# A nanobody against a DUF5133 domain-containing protein

Target, a DUF5133 domain-containing protein from Streptomycetaceae: MLMAHPVVLKNLIAQYEALCVLHAEEGSETVRQRMDDVAYTLCVSTGTRDLDTALAAARQQLPGARPEDGSLLTA

Starting nanobody: QLQLVESGGGLVQAGGSLRLSCTASGSGYNMGWFRQGPGKEREFVAYIFSFTGNTYYADSVKGRFTISRDNAKNTLYLQMNSLKSEDTAVYYCAADRDGYGYLEVWGKGTRVTVSS

This is the structural model for those sequences.
């Protein structure tokens, strides 16, 4: 499957991070559902089945990707 | 199993500084600090994201606390400056094991007491 454009991936990662912080502050089920929706979209946009794999794949498309972390092999 | 162990808590005078550590048994996790003061509910303090390295803070600690990470040591830090009595709490390290924003793994906590 083709991966989404880097700008789209960057925006999805930013949404993911904002929702994680909001969830840490509030813990609401509404925020949790939105986090699940963004996670699903990240998976579809990267052609992966799991959020961990989706984030790793998206990282490789962004400027300043960090391959020495070893996280590429975490799935 | 991912395990988290906090350390560095203690007694400190108001205006002072303290650095907390959290050693993780693995790497690659989004992580955060939380705290629970006497008679209060647990509250968010700071978050750091594994991939981007981006950091986020509760309004009450912005400008005074700094979250950071040493990936070589699998250790998360919280540098606390300009401490106030309201910062007195048990501080907890937490990690998002699956990346879904669930901070599912928690340490036992380390106590910080700020005397006035």
């Amino acid at each position: 499957m083709l991966m989404a454009h880097p700008v789209v991936l960057k925006n999805l990662i930013a949404q993911y991070e904002a929702l994680c912080v909001l969830h840490a502050e509030e813990g609401s089920e509404t925020v949790r559902q939105r986090m699940d929706d963004v996670a699903y979209t990240l998976c579809v946009s990267t052609g992966t089945r799991d959020l961990d794999t989706a984030l790793a794949a998206a990282r490789q498309q962004l400027p300043g990707a960090r391959p020495e972390d070893g996280s590429l092999l975490t799935a | 199993q991912l395990q988290l162990v906090e350390s560095g808590g203690g007694l400190v005078q108001a205006g002072g500084s303290l650095r907390l550590s959290c050693t993780a048994s693995g790497s690659g996790y989004n992580m955060g600090w939380f705290r629970q003061g006497p008679g209060k509910e647990r509250e968010f303090v700071a978050y750091i994201f594994s991939f981007t390295g981006n950091t986020y803070y509760a309004d009450s600690v912005k400008g005074r606390f700094t979250i950071s990470r040493d990936n070589a040591k699998n250790t998360l830090y919280l540098q606390m400056n300009s401490l106030k009595s309201e910062d007195t709490a048990v501080y907890y390290c937490a990690a998002d094991r699956d990346g879904y924003g669930y901070l599912e793994v928690w340490g036992k906590g380390t106590r910080v007491t700020v005397s006035s």

The site is mostly helical. Target Y16, E17, C20, V21 and A24 line one helical face, with R32, M35, A39 and the stretch from L51 to R59 supplying further surface. Numbering is sequential along each chain and follows no antibody scheme. Nothing here was measured: all structures and effects on binding are computed.

Each round makes one or two swaps in the parent sequence, meaning the best design so far.

## The aromatic contacts

Round 1 tries F49P. Binder F49 lies across target Y16, E17, C20 and V21. Predicted binding is far weaker, and the nanobody cannot be placed reliably. Proline removes the aromatic ring and a backbone NH, so both packing and local structure may suffer.

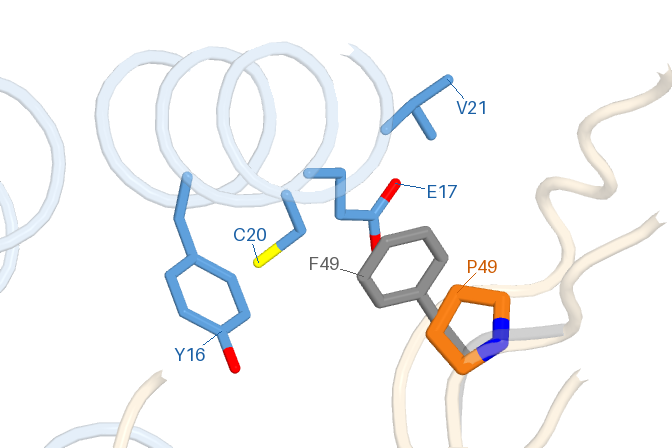
F49P is overlaid on the parent pose near target Y16, E17, C20 and V21, with the old side chain gray, the new one orange and target residues blue. These views use one predicted model apiece and draw its polar contacts as dashes; a bond that most other predictions lack is treated as absent in the text.

Round 2 is Y102F+L103F. Binder Y102 rests against target R32 and hydrogen-bonds to it, while L103 grazes target A24. The pair is computed to be unfavorable. F102 lies against target H23 instead, and F103 remains marginal. Losing the hydroxyl may release R32, though neither swap is tested alone.

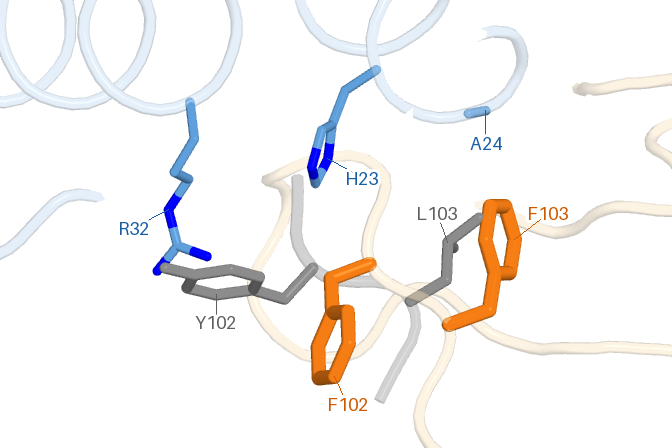
Y102F+L103F is shown with target H23, A24 and R32.

Round 3, F49Y, adds a hydroxyl to the binder ring covering target Y16, E17, C20 and V21. It is predicted to be very harmful, leaving no trustworthy pose. The ring probably occupies a snug spot with no room or partner for a polar tip.

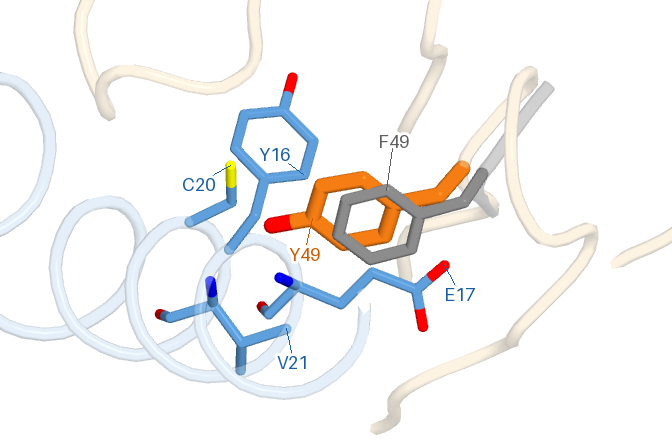
F49Y is overlaid on the parent pose near target Y16, E17, C20 and V21.

Round 4, F51Y, adds a hydroxyl to the binder ring that leans on target R59. Predicted binding is stronger, and this becomes the parent sequence. Y51 packs against target L55 and has a backbone hydrogen bond with R59. This partly polar patch seems to suit tyrosine.

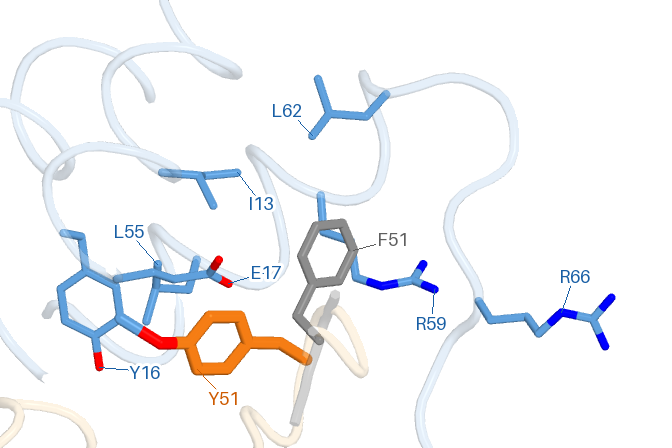
F51Y is shown with nearby target residues, including L55 and R59.

Round 5 combines N30Y+Y51I. Binder N30 hydrogen-bonds to target Y16, and Y51 engages target L55 and R59. The combination is predicted to be harmful. Both new residues reach L55, and I51 adds target D52 and A56 while keeping the backbone bond. However, target Y16 loses its contacts with binder positions 30, 49 and 99, which likely outweighs the added packing.

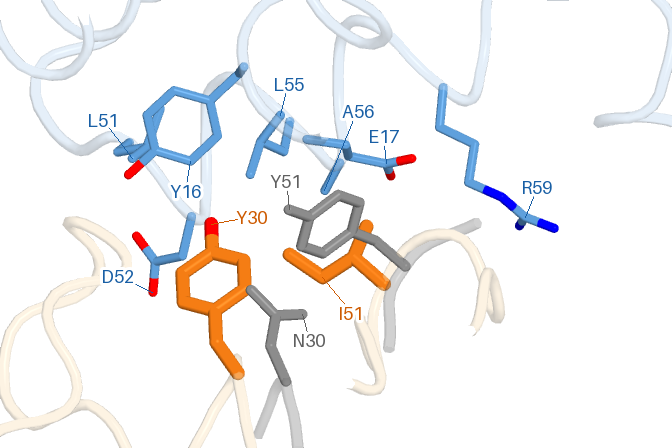
N30Y+Y51I is shown with target residues including Y16, D52, L55, A56 and R59.

Round 6 is F49W+T52K. Binder F49 covers the helical face, and T52 touches and hydrogen-bonds to target E17. This is computed to be strongly unfavorable, and no dependable complex emerges. Lysine could in principle pair with glutamate, but its length or tryptophan's bulk may prevent a fit.

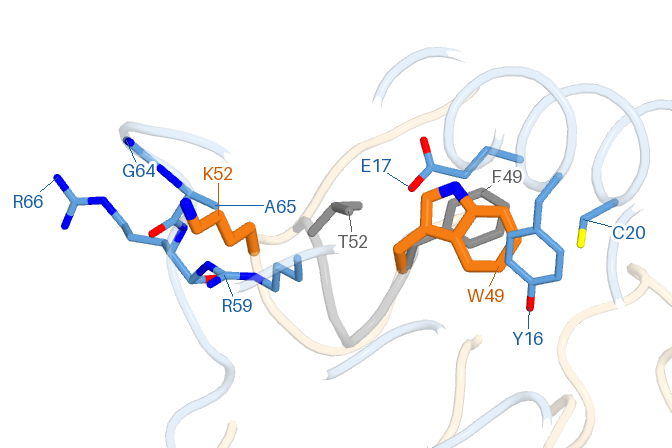
F49W+T52K is overlaid on the parent pose near target residues including Y16, E17, C20 and R59.

## The third binding loop and the E17 cluster

Round 7 tries S50Y+Y100N. Binder S50 brushes target E68, and Y100 sits against target A39 and L51. The pair is predicted to be helpful, and both swaps are carried forward. Y50 has no consistent target partner, while N100 makes a backbone hydrogen bond with target R32. Binder Y51 gains a hydrogen bond to target D52, and G99 loses its backbone bond to target Y16. These exchanges do not clearly explain the gain.

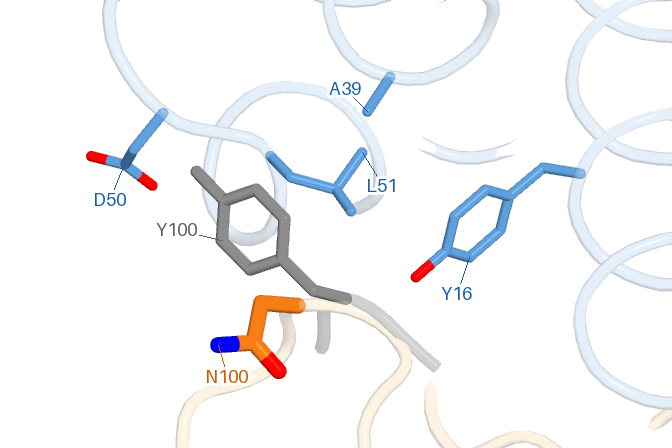
Y100N is shown with target Y16, A39, D50 and L51.

Round 8 makes F49D+T52W. In this parent sequence, F49 contacts target E17, C20 and V21, and T52 hydrogen-bonds to E17. Predicted binding is much weaker, with no credible pose. Aspartate would put negative charge beside E17, and tryptophan replaces a small hydroxyl-bearing side chain with a large ring. Either could be responsible.

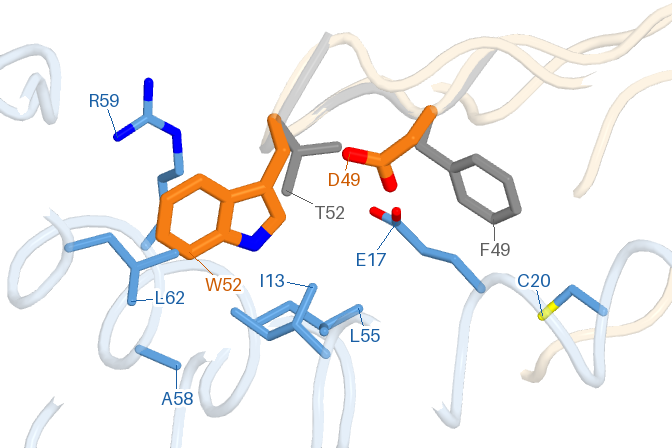
F49D+T52W is overlaid on the parent pose near target residues including E17, C20, L55 and R59.

Round 9 is N54Y+N100E. Binder N54 touches and hydrogen-bonds to target E17, and N100 has its backbone bond with target R32. Together the swaps are computed to be highly unfavorable, and the placement becomes uncertain. Crowding around E17 or the added charge might be the cause, but there are no reliable contacts to judge from.

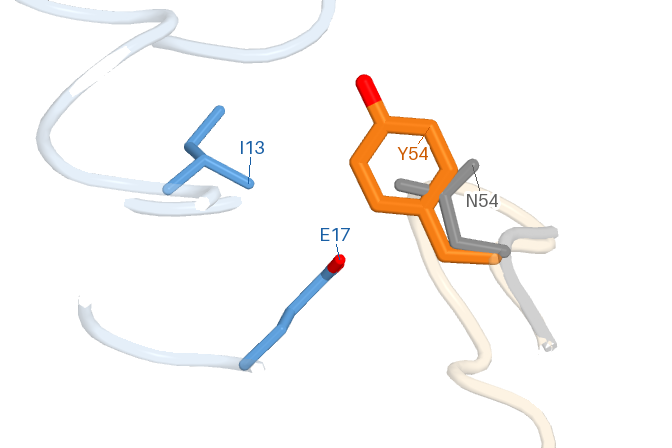
N54Y is overlaid on the parent pose near target I13 and E17.

Round 10 pairs Y50K+G101A. Binder Y50 lacks a lasting contact, while G101 has a backbone hydrogen bond with target Y16. Predicted binding is weaker. K50 forms a salt bridge with target D52 and A101 meets target Y16, C20 and M35, but the nanobody shifts and its Y47 leaves target A24. The new contacts may come at the expense of overall fit.

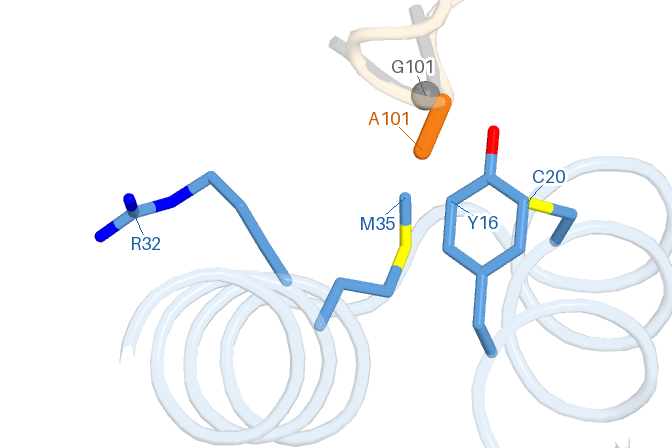
G101A is shown with target Y16, C20, R32 and M35.

Round 11, G101P, changes only the binder glycine bonded to target Y16. The swap is predicted to be severely harmful. P101 presses on target Y16 and M35 without that bond, and the pose moves. Binder D98 gains a salt bridge with target R59, but Y47 loses target C20 and A24, and Y51 its bond to target D52. Taken with the alanine variant, this suggests the loop needs glycine's small size or flexibility.

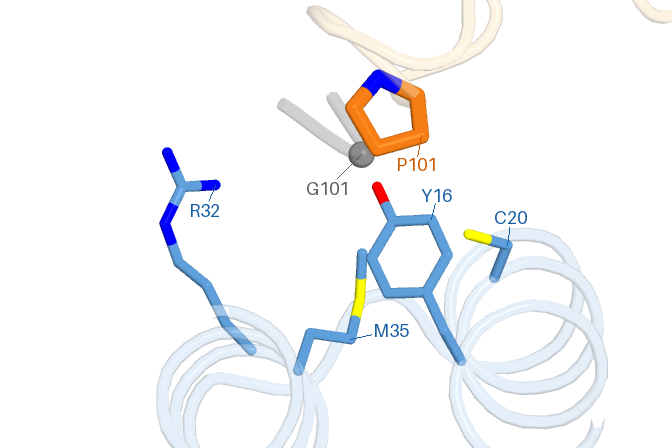
G101P is shown with target Y16, C20, R32 and M35.

Round 12 tries Y56F+N100H. Binder Y56 covers target E17 and V21 and hydrogen-bonds to E17, while N100 has the backbone bond with target R32. The pair is predicted to be harmless but brings no clear gain, so the parent sequence stays. F56 keeps the packing without the bond, H100 makes only glancing contacts, and binder G99 regains target Y16. The hydroxyl may be dispensable, or its loss offset.

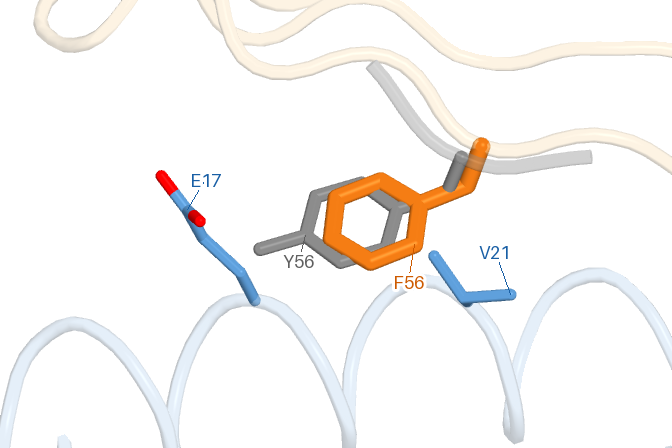
Y56F is shown with target E17 and V21.

## The helical face and its margins

Round 13 is F49I+T52W, replacing the binder ring on target E17, C20 and V21 and the threonine bonded to E17. It is computed to be very unfavorable, with no convincing bound arrangement. Branched isoleucine may be a poor substitute for a flat ring, although the tryptophan could equally be at fault.

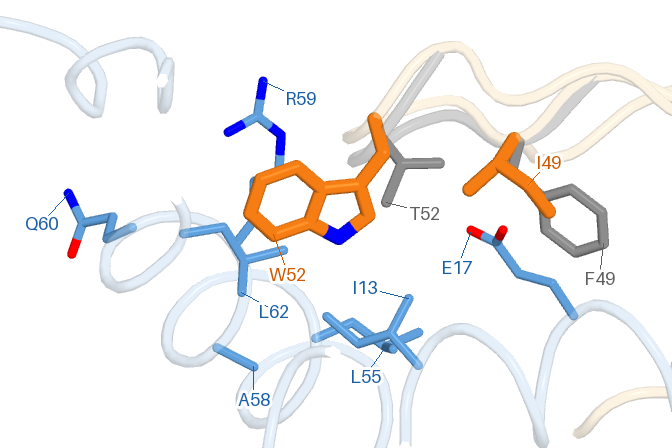
F49I+T52W is overlaid on the parent pose near target residues including I13, E17, L55 and R59.

Round 14 makes Y56S+D96F. Binder Y56 holds target E17 and V21, while D96 only just reaches target Y16. Predicted binding is essentially unchanged, and neither swap is kept. S56 merely skims V21, but in a shifted pose F96 meets target A24. Binder R97 and D98 form salt bridges with target D52 and R32, respectively, and these gains plausibly balance the lost tyrosine.

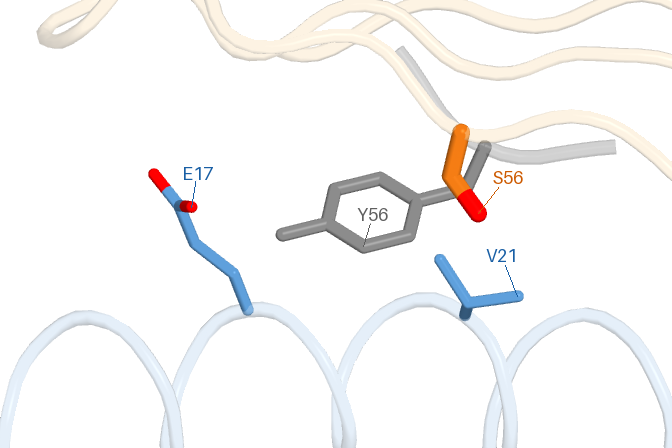
Y56S is shown with target E17 and V21.

Round 15 is Y29G+N100Y. Binder Y29 has no persistent target contact, and N100 has its backbone bond with target R32. The pair is computed to be favorable and enters the parent sequence. G29 also lacks a steady partner. Y100 keeps the R32 bond, packs against target A39 and L51, and hydrogen-bonds to the L51 backbone. As the pose shifts, binder G99 regains target Y16 and Y47 largely lifts off the helix. The ring may fill this hydrophobic patch better, but the reverse swap also belonged to a favorable pair, so tyrosine cannot take sole credit.

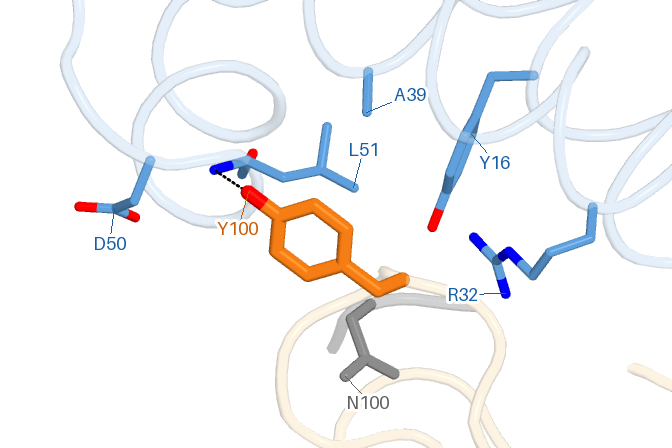
N100Y is shown with target Y16, R32, A39, D50 and L51.

Round 16 tries Y47T+R97N. Binder Y47 now only brushes target C20 and V21, as R97 does target D52. Predicted binding is far weaker. T47 grazes V21 and N97 finds no steady partner. The nanobody moves, losing the backbone bonds that link its Y51, G99 and Y100 to target R59, Y16 and R32. One or both old residues may help position the loops despite little direct contact.

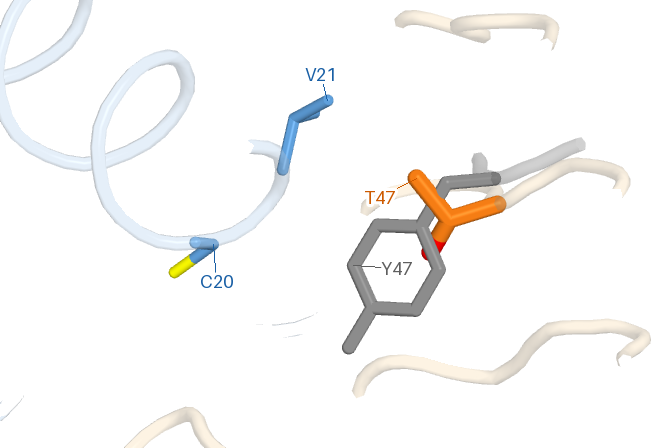
Y47T is shown with target C20 and V21.

## What the target wants

The best design comes from round 15. It differs from the start by Y29G+S50Y+F51Y, and its predicted binding is far stronger, with a confidently modelled interface.

Final nanobody: QLQLVESGGGLVQAGGSLRLSCTASGSGGNMGWFRQGPGKEREFVAYIFYYTGNTYYADSVKGRFTISRDNAKNTLYLQMNSLKSEDTAVYYCAADRDGYGYLEVWGKGTRVTVSS

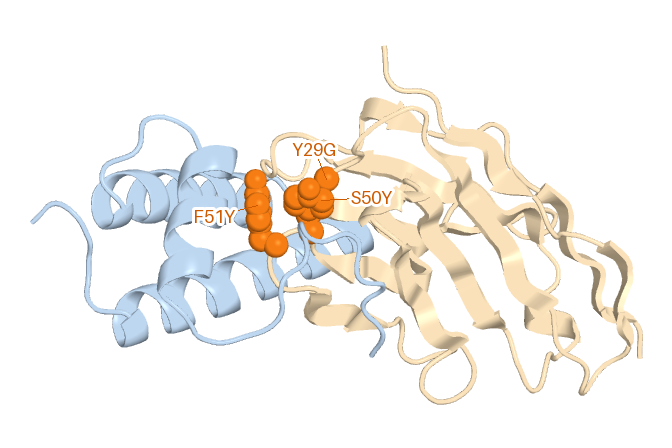
The final complex is shown with the target pale blue, the binder pale orange and side chains that differ from the start as orange spheres.

The predictions favor phenylalanine at binder position 49, against target Y16, E17, C20 and V21, with binder F34 and F44 covering target A24. They prefer tyrosine to phenylalanine at binder position 51, where target D52, L55 and R59 offer both polar and hydrophobic contacts.

Binder T52, N54 and Y56 supply hydrogen bonds to target E17. Small polar side chains look safest at 52 and 54, although both were changed only in pairs, while 56 appears more tolerant. Binder N30 and G99 hold target Y16, and Y100 and Y102 engage target R32, with position 100 accepting more than one kind of side chain.

The predictions argue against replacing binder F49, even with tyrosine, against enlarging or stiffening G101, and against replacing Y47 and R97 together. They do not reliably reward extra packing or a new salt bridge when established contacts are lost in exchange.